# Design review: an antibody Fv against a transposase

Target transposase sequence: MTKLLTDDQREQLLANGRESTENPHFDPQPVVKLFTPDAGATWLLSELDSDETAFGLCDLGQGFPELGYVSLAELEGLRGKWGLPIERDLYFRADKPISAYAREARMAGRIVA

Starting Fv, with heavy and light chains each numbered sequentially: VH: QVQLQESGPGLVKPSETLSLTCTVSGSRENKLAVHWVRQPPGKGLEGLGVIFFDGDAYYNSALMSRVTISKDNSKSQVSLKMSSLTAADTAVYYCARLNALLHTDVWGQGTTVTVSS VL: DIQMTQSPSSLSASLGDRVTISCSASQGVGISLNWYQQKPDGTVKLLIYYNTKLKSGVPSRFSGSGSGTDYTLTISSLQPEDIATYYCQQNYNYQVTFGGGTKLEIK

A model of the two together, with the target as the first chain:
């Protein structure tokens, strides 16, 4: 059990992961935004596979947001400057596909969400 | 599960350009980020650069003038090119999966490149 | 680039010994510090990420510690299969710099 995702978000992420496997043009909206409250990292996750590996837009706070895979277990273990765990942004609502967020982030040097 | 396999020439001449290919196989292989790492004989691991899903590449600053990393998602391949080779570039070259937290967690078997006249 | 310095460069120890390997960064890297094992056949695997977290399947005799610029890999009771070269790596930025390695041998 992880505090990073609600059950509904997890189910949507898994569904997106299955669709992405069958459809190479699939470009889902992000489902959840995660962030470090005591560091500069942000993630917009759009897909999850059965081994707990997520796919999304990842911004480690260094000016280089990138799409990639990330293990949920590794996110759960990540701590910032004051030892705080990653939090879920309860106000995040996606309004465009993850590819559009990625293009905006490249231009801005950070996730804009 | 993801597998990575390096391929390319085993012997190249000084001043020429090395071209290596990393072929990625497994589930969702075209969404991987790849880390190129080399190891000269008897020496340690040296990162050459990384390339992400969208083709953005970041390089070891000491080598960035000679190294280019690129992707061909239609072939599930990542290429390394290194110009102006010298004997010091003799090494085993690895490609490896880089996750988005910058962990290099799945490695290829490596391919040996010898730079010699 | 962030420089990573390991010591010692080589080390001999007896089976059952507690072994420590040091890694020093040219600037603070926080928890962004990994440890890798390279077996004599050249096979490389991730042992520890985020300084202290064991990768799945890694024996509990391995542990990582440290903070700021100074980090340590510890093997609590050396086993024959631990013959390898160990590398630290910073993953604080996209350069992902390795240390020079520590070759571990059994006496």

All structures and binding effects here are computed rather than measured, and may be mistaken.

## 1. Heavy R28Q/F52I

This mutant was predicted to bind much worse than the starting design, the initial baseline. In CDR-H1, heavy R28 had formed a salt bridge with target E47 and lain against target Y69. Glutamine kept only a backbone hydrogen bond to Y69. Heavy I52, in CDR-H2, still touched target E66. The lost charge pair was a plausible cause, though either mutation could have contributed.

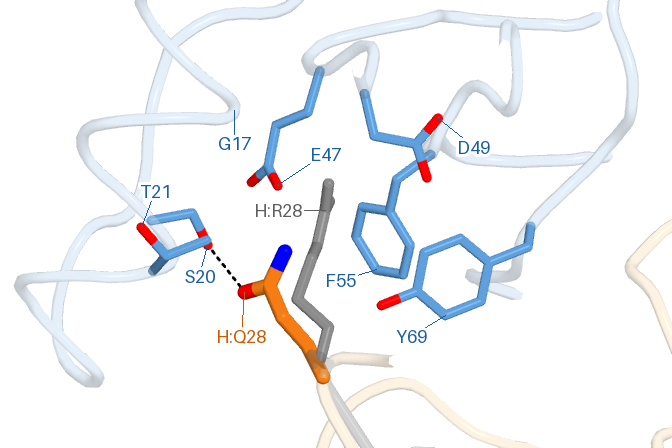
Heavy R28Q near target E47 and Y69, with the old side chain gray, the new one orange and target residues blue. These views use one predicted model apiece and draw its polar contacts as dashes; some don't hold up in repeat predictions, and the text doesn't count them.

## 2. Heavy F52R/light K53Y

The calculation disfavored this pair. Heavy R52 gained a salt bridge with target E66 but sat near the positive target R106. Light Y53, in CDR-L2, traded target G77 for L78 and R79. The Fv shifted and heavy R28 lost target E47, so the new contacts may have come at the expense of existing ones.

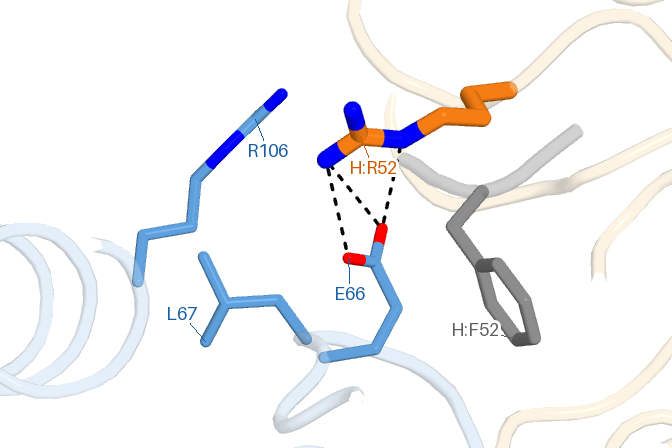
Heavy F52R with target E66, L67 and R106.

## 3. Heavy K31Y

Heavy K31Y was predicted to be harmful. This CDR-H1 lysine had hydrogen-bonded to target S20, paired with E47 and rested against F55 and Y69. Tyrosine touched target F55 and L67 but lost the polar contacts, suggesting that the site needed a charged tip as well as a hydrocarbon surface.

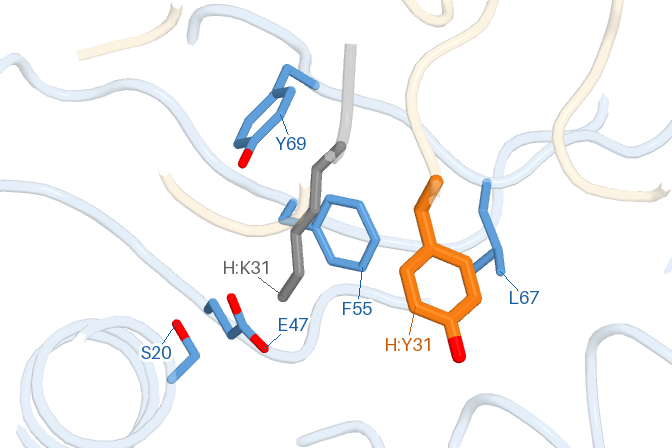
Heavy K31Y among target S20, E47, F55, L67 and Y69.

## 4. Light Y49K

Light Y49K gave a far poorer predicted binder. The framework tyrosine had lain against target E74. Lysine formed a salt bridge there, but light K55 lost its own. The mutation apparently just moved a charge pair while sacrificing the ring's packing.

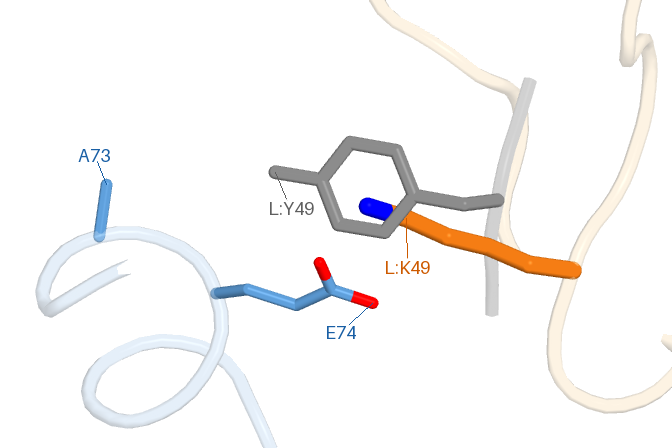
Light Y49K beside target A73 and E74.

## 5. Heavy D56T/light I31F

These mutations were predicted to be harmless, with no clear gain, so the baseline stayed. In CDR-H2, threonine replaced heavy D56's salt bridge to target R106 with a hydrogen bond and removed a negative charge near target E66. In CDR-L1, light F31 only grazed target R79, where isoleucine had packed. Gains and losses may have cancelled.

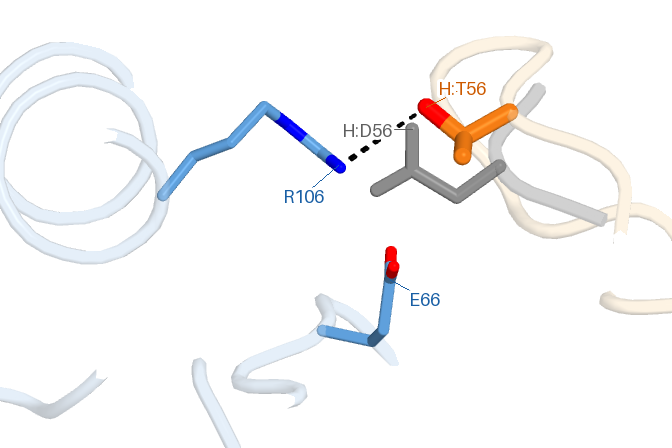
Heavy D56T with target E66 and R106.

## 6. Heavy K31V/L32M

The mutant was predicted to bind worse. Heavy V31 lost the lysine's bonds to target S20 and E47 and scarcely reached Y69. Heavy M32 gave up the leucine's contact with target Y69. The result fitted a need for lysine at heavy 31, although L32M could have shared the cost.

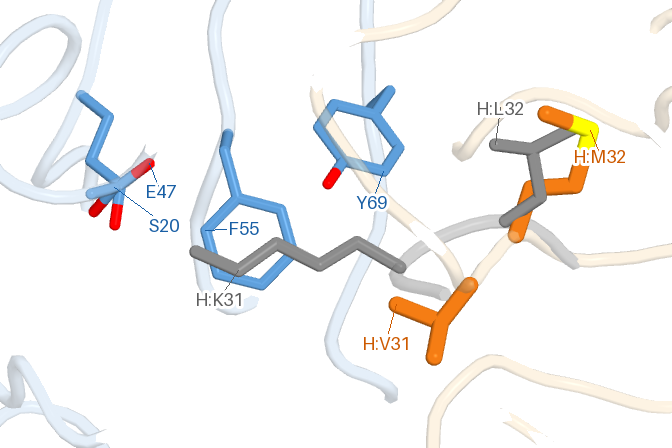
Heavy K31V/L32M near target S20, E47, F55 and Y69.

## 7. Heavy F52I/light I31T

This combination was a poorer predicted binder. Light T31 lost the contact with target R79. Heavy I52 still met target E66, but, as in mutant 1, heavy D56 and Y58 lost packing against target E66 and F64, respectively. The recurrence suggested that the F52 ring helped position its neighbors.

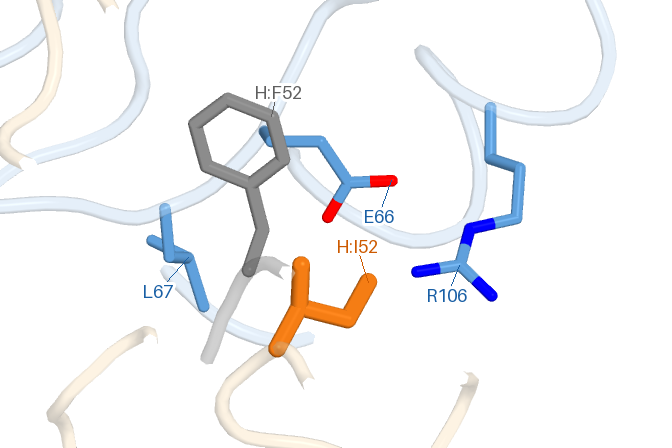
Heavy F52I with target E66, L67 and R106.

## 8. Heavy E29R/N99T

The calculation favored this mutant, which became the baseline. Neither glutamate nor arginine at heavy 29 made a lasting target contact. In CDR-H3, heavy T99 gave up the asparagine's hydrogen bond to target E74 and only brushed Y69. Heavy R28 gained a hydrogen bond to the target G17 backbone. Direct contacts explained little, but a more positive CDR-H1 may have suited the acidic target E47 and D49.

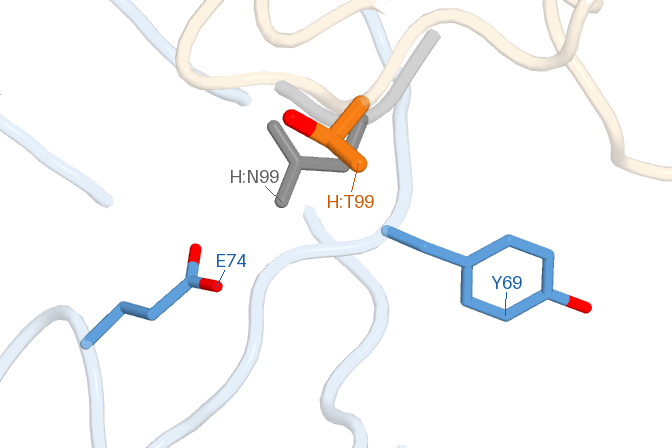
Heavy N99T with target Y69 and E74.

## 9. Heavy D56N/light K53Q

Together these mutations were predicted to be helpful, and both entered the baseline. Heavy N56 surrendered the salt bridge to target R106 but replaced likely repulsion from target E66 with a hydrogen bond. Light Q53 stayed against target G77 and added a hydrogen bond to its backbone. Neutral amides seemed to suit these sites, though neither was tested alone.

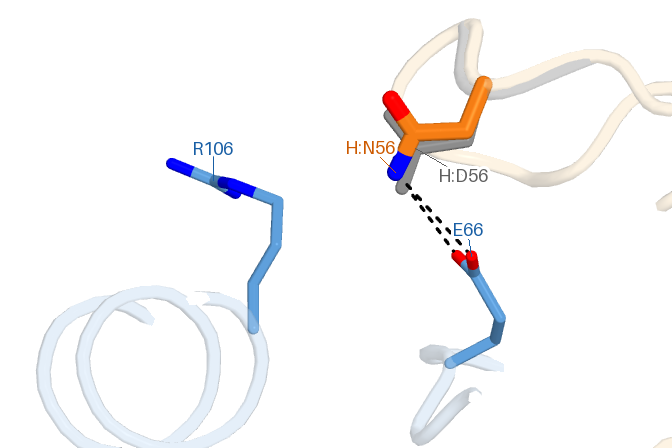
Heavy D56N with target E66 and R106.

## 10. Heavy A100G

Heavy A100G was predicted to bind better and was carried forward. Glycine lost the alanine's contacts with target C58 and G68 but preserved the backbone-to-backbone hydrogen bond with target Y69. No new contact explained the gain. Removing the methyl group may have eased a tight fit or let CDR-H3 adopt a more comfortable shape.

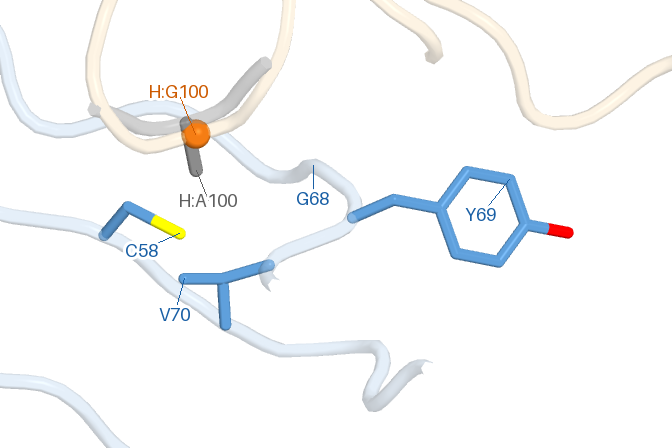
Heavy A100G beside target C58, G68, Y69 and V70.

## 11. Heavy F52M/light Y92G

The pair was disfavored by the calculation. Heavy M52 kept the contact with target E66. In CDR-L3, light Y92 had both touched and hydrogen-bonded to target Q62, which glycine hardly reached. Heavy R29 also took over bonds to target S20 and E47 from heavy K31. Losing either aromatic ring could have mattered.

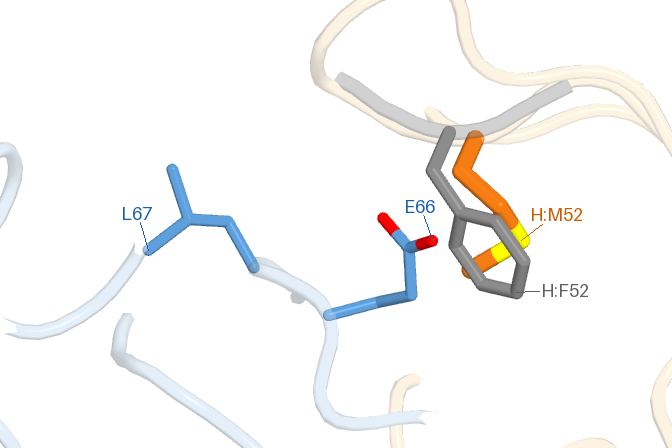
Heavy F52M with target E66 and L67.

## 12. Heavy H103Y/light N93S

Predicted binding was much worse for this mutant. In CDR-H3, heavy Y103 hydrogen-bonded to target E74 as histidine had, and light S93, like asparagine, only skimmed target F64. Light Y92 lost its hydrogen bond to target Q62, and light I31 left G80. These modest changes did not readily explain so large a drop.

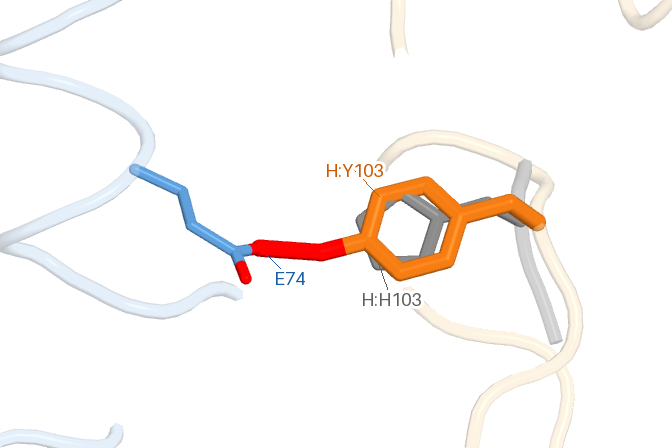
Heavy H103Y beside target E74.

## 13. Heavy L32D/D54E

This mutant was predicted to bind about as well as the baseline and was not adopted. Heavy D32 still touched target Y69. In CDR-H2, the longer heavy E54 reached target L67 and paired with R106, while remaining near the negative E66. Heavy R29 gained salt bridges to target E47 and D49 as heavy R28 lost E47, perhaps an even exchange.

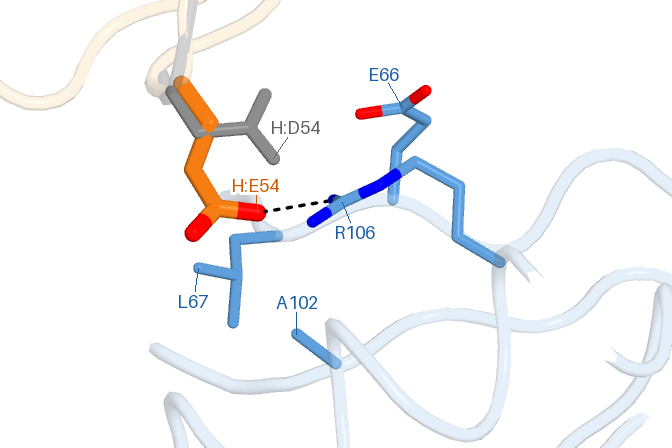
Heavy D54E with target E66, L67 and R106.

## 14. Heavy L32D/H103Y

These mutations were predicted to be harmful together. Heavy D32 retained target Y69, and heavy Y103 bonded to and lay against target E74. However, the Fv moved, and heavy R28 lost its bonds to target G17 and E47. Both H103Y mutants had fared poorly while L32D was tolerated in mutant 13, which cast suspicion on the bulkier tyrosine without isolating it.

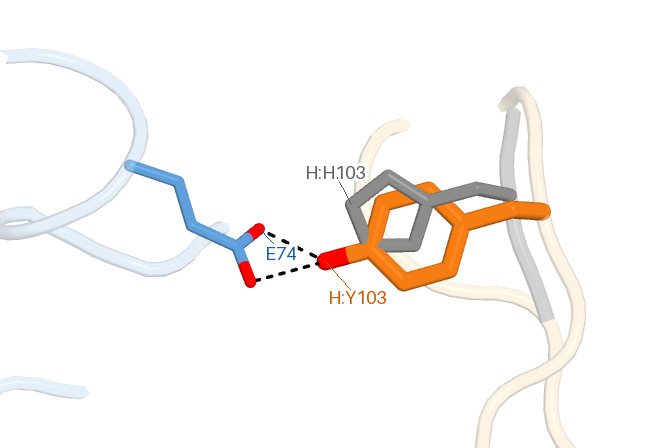
Heavy H103Y next to target E74.

## 15. Heavy R28L/G100H

The calculation strongly disfavored this mutant. Heavy L28 still touched target D49 and Y69 but lost the salt bridges to E47 and D49 and the hydrogen bond to G17. Heavy H100 pressed against target W43, G56 to C58 and L67 to V70, adding hydrogen bonds to the target backbone, while heavy L101 lost W43. Those added contacts may have reflected crowding, though losing the arginine could also explain the result.

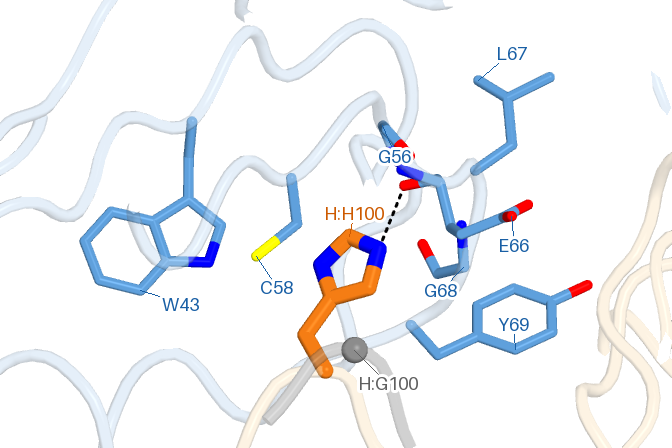
Heavy G100H among target W43, G56, C58, E66, L67, G68 and Y69.

## The final design

Mutant 10 was the best overall, combining heavy E29R/D56N/N99T/A100G with light K53Q. It had a confidently modelled interface and was predicted to bind far better than the start.

Final Fv sequence: VH: QVQLQESGPGLVKPSETLSLTCTVSGSRRNKLAVHWVRQPPGKGLEGLGVIFFDGNAYYNSALMSRVTISKDNSKSQVSLKMSSLTAADTAVYYCARLTGLLHTDVWGQGTTVTVSS VL: DIQMTQSPSSLSASLGDRVTISCSASQGVGISLNWYQQKPDGTVKLLIYYNTQLKSGVPSRFSGSGSGTDYTLTISSLQPEDIATYYCQQNYNYQVTFGGGTKLEIK

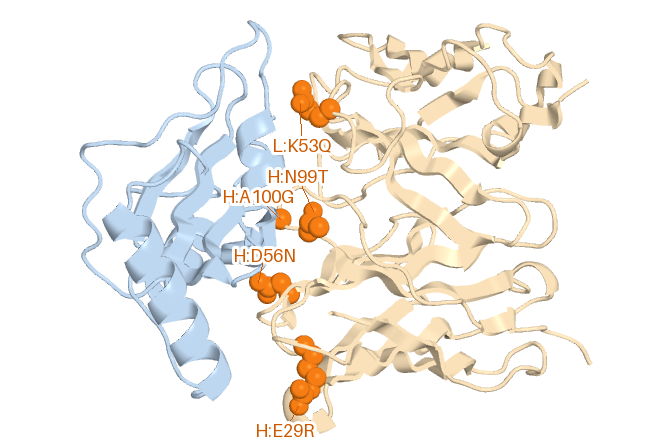
The final complex, with the target pale blue, the Fv pale orange and side chains that differ from the start as orange spheres.

## What the target wants

The predictions favored long, positive side chains at heavy 28 and 31, pairing with target E47, and for R28 also D49, while lying against Y69. In CDR-H3, they favored glycine at heavy 100, its backbone bonded to target Y69. The adjacent heavy L101 and L102, never varied, covered hydrophobic target W43, V70, L78 and L60.

Around target E66 and R106, the favored design kept phenylalanine at heavy 52 and took a neutral amide at heavy 56. Target E74 was best served by light Y49, light K55 and heavy H103 together. Light Q53 met the target G77 backbone, and light Y92 met Q62. Many of these preferences rested on paired mutations and remained tentative.

The calculations argued against removing the CDR-H1 positive charges, replacing those aromatic residues, or adding bulk at heavy 100 or 103. New salt bridges brought no predicted gain when existing ones were lost along the way.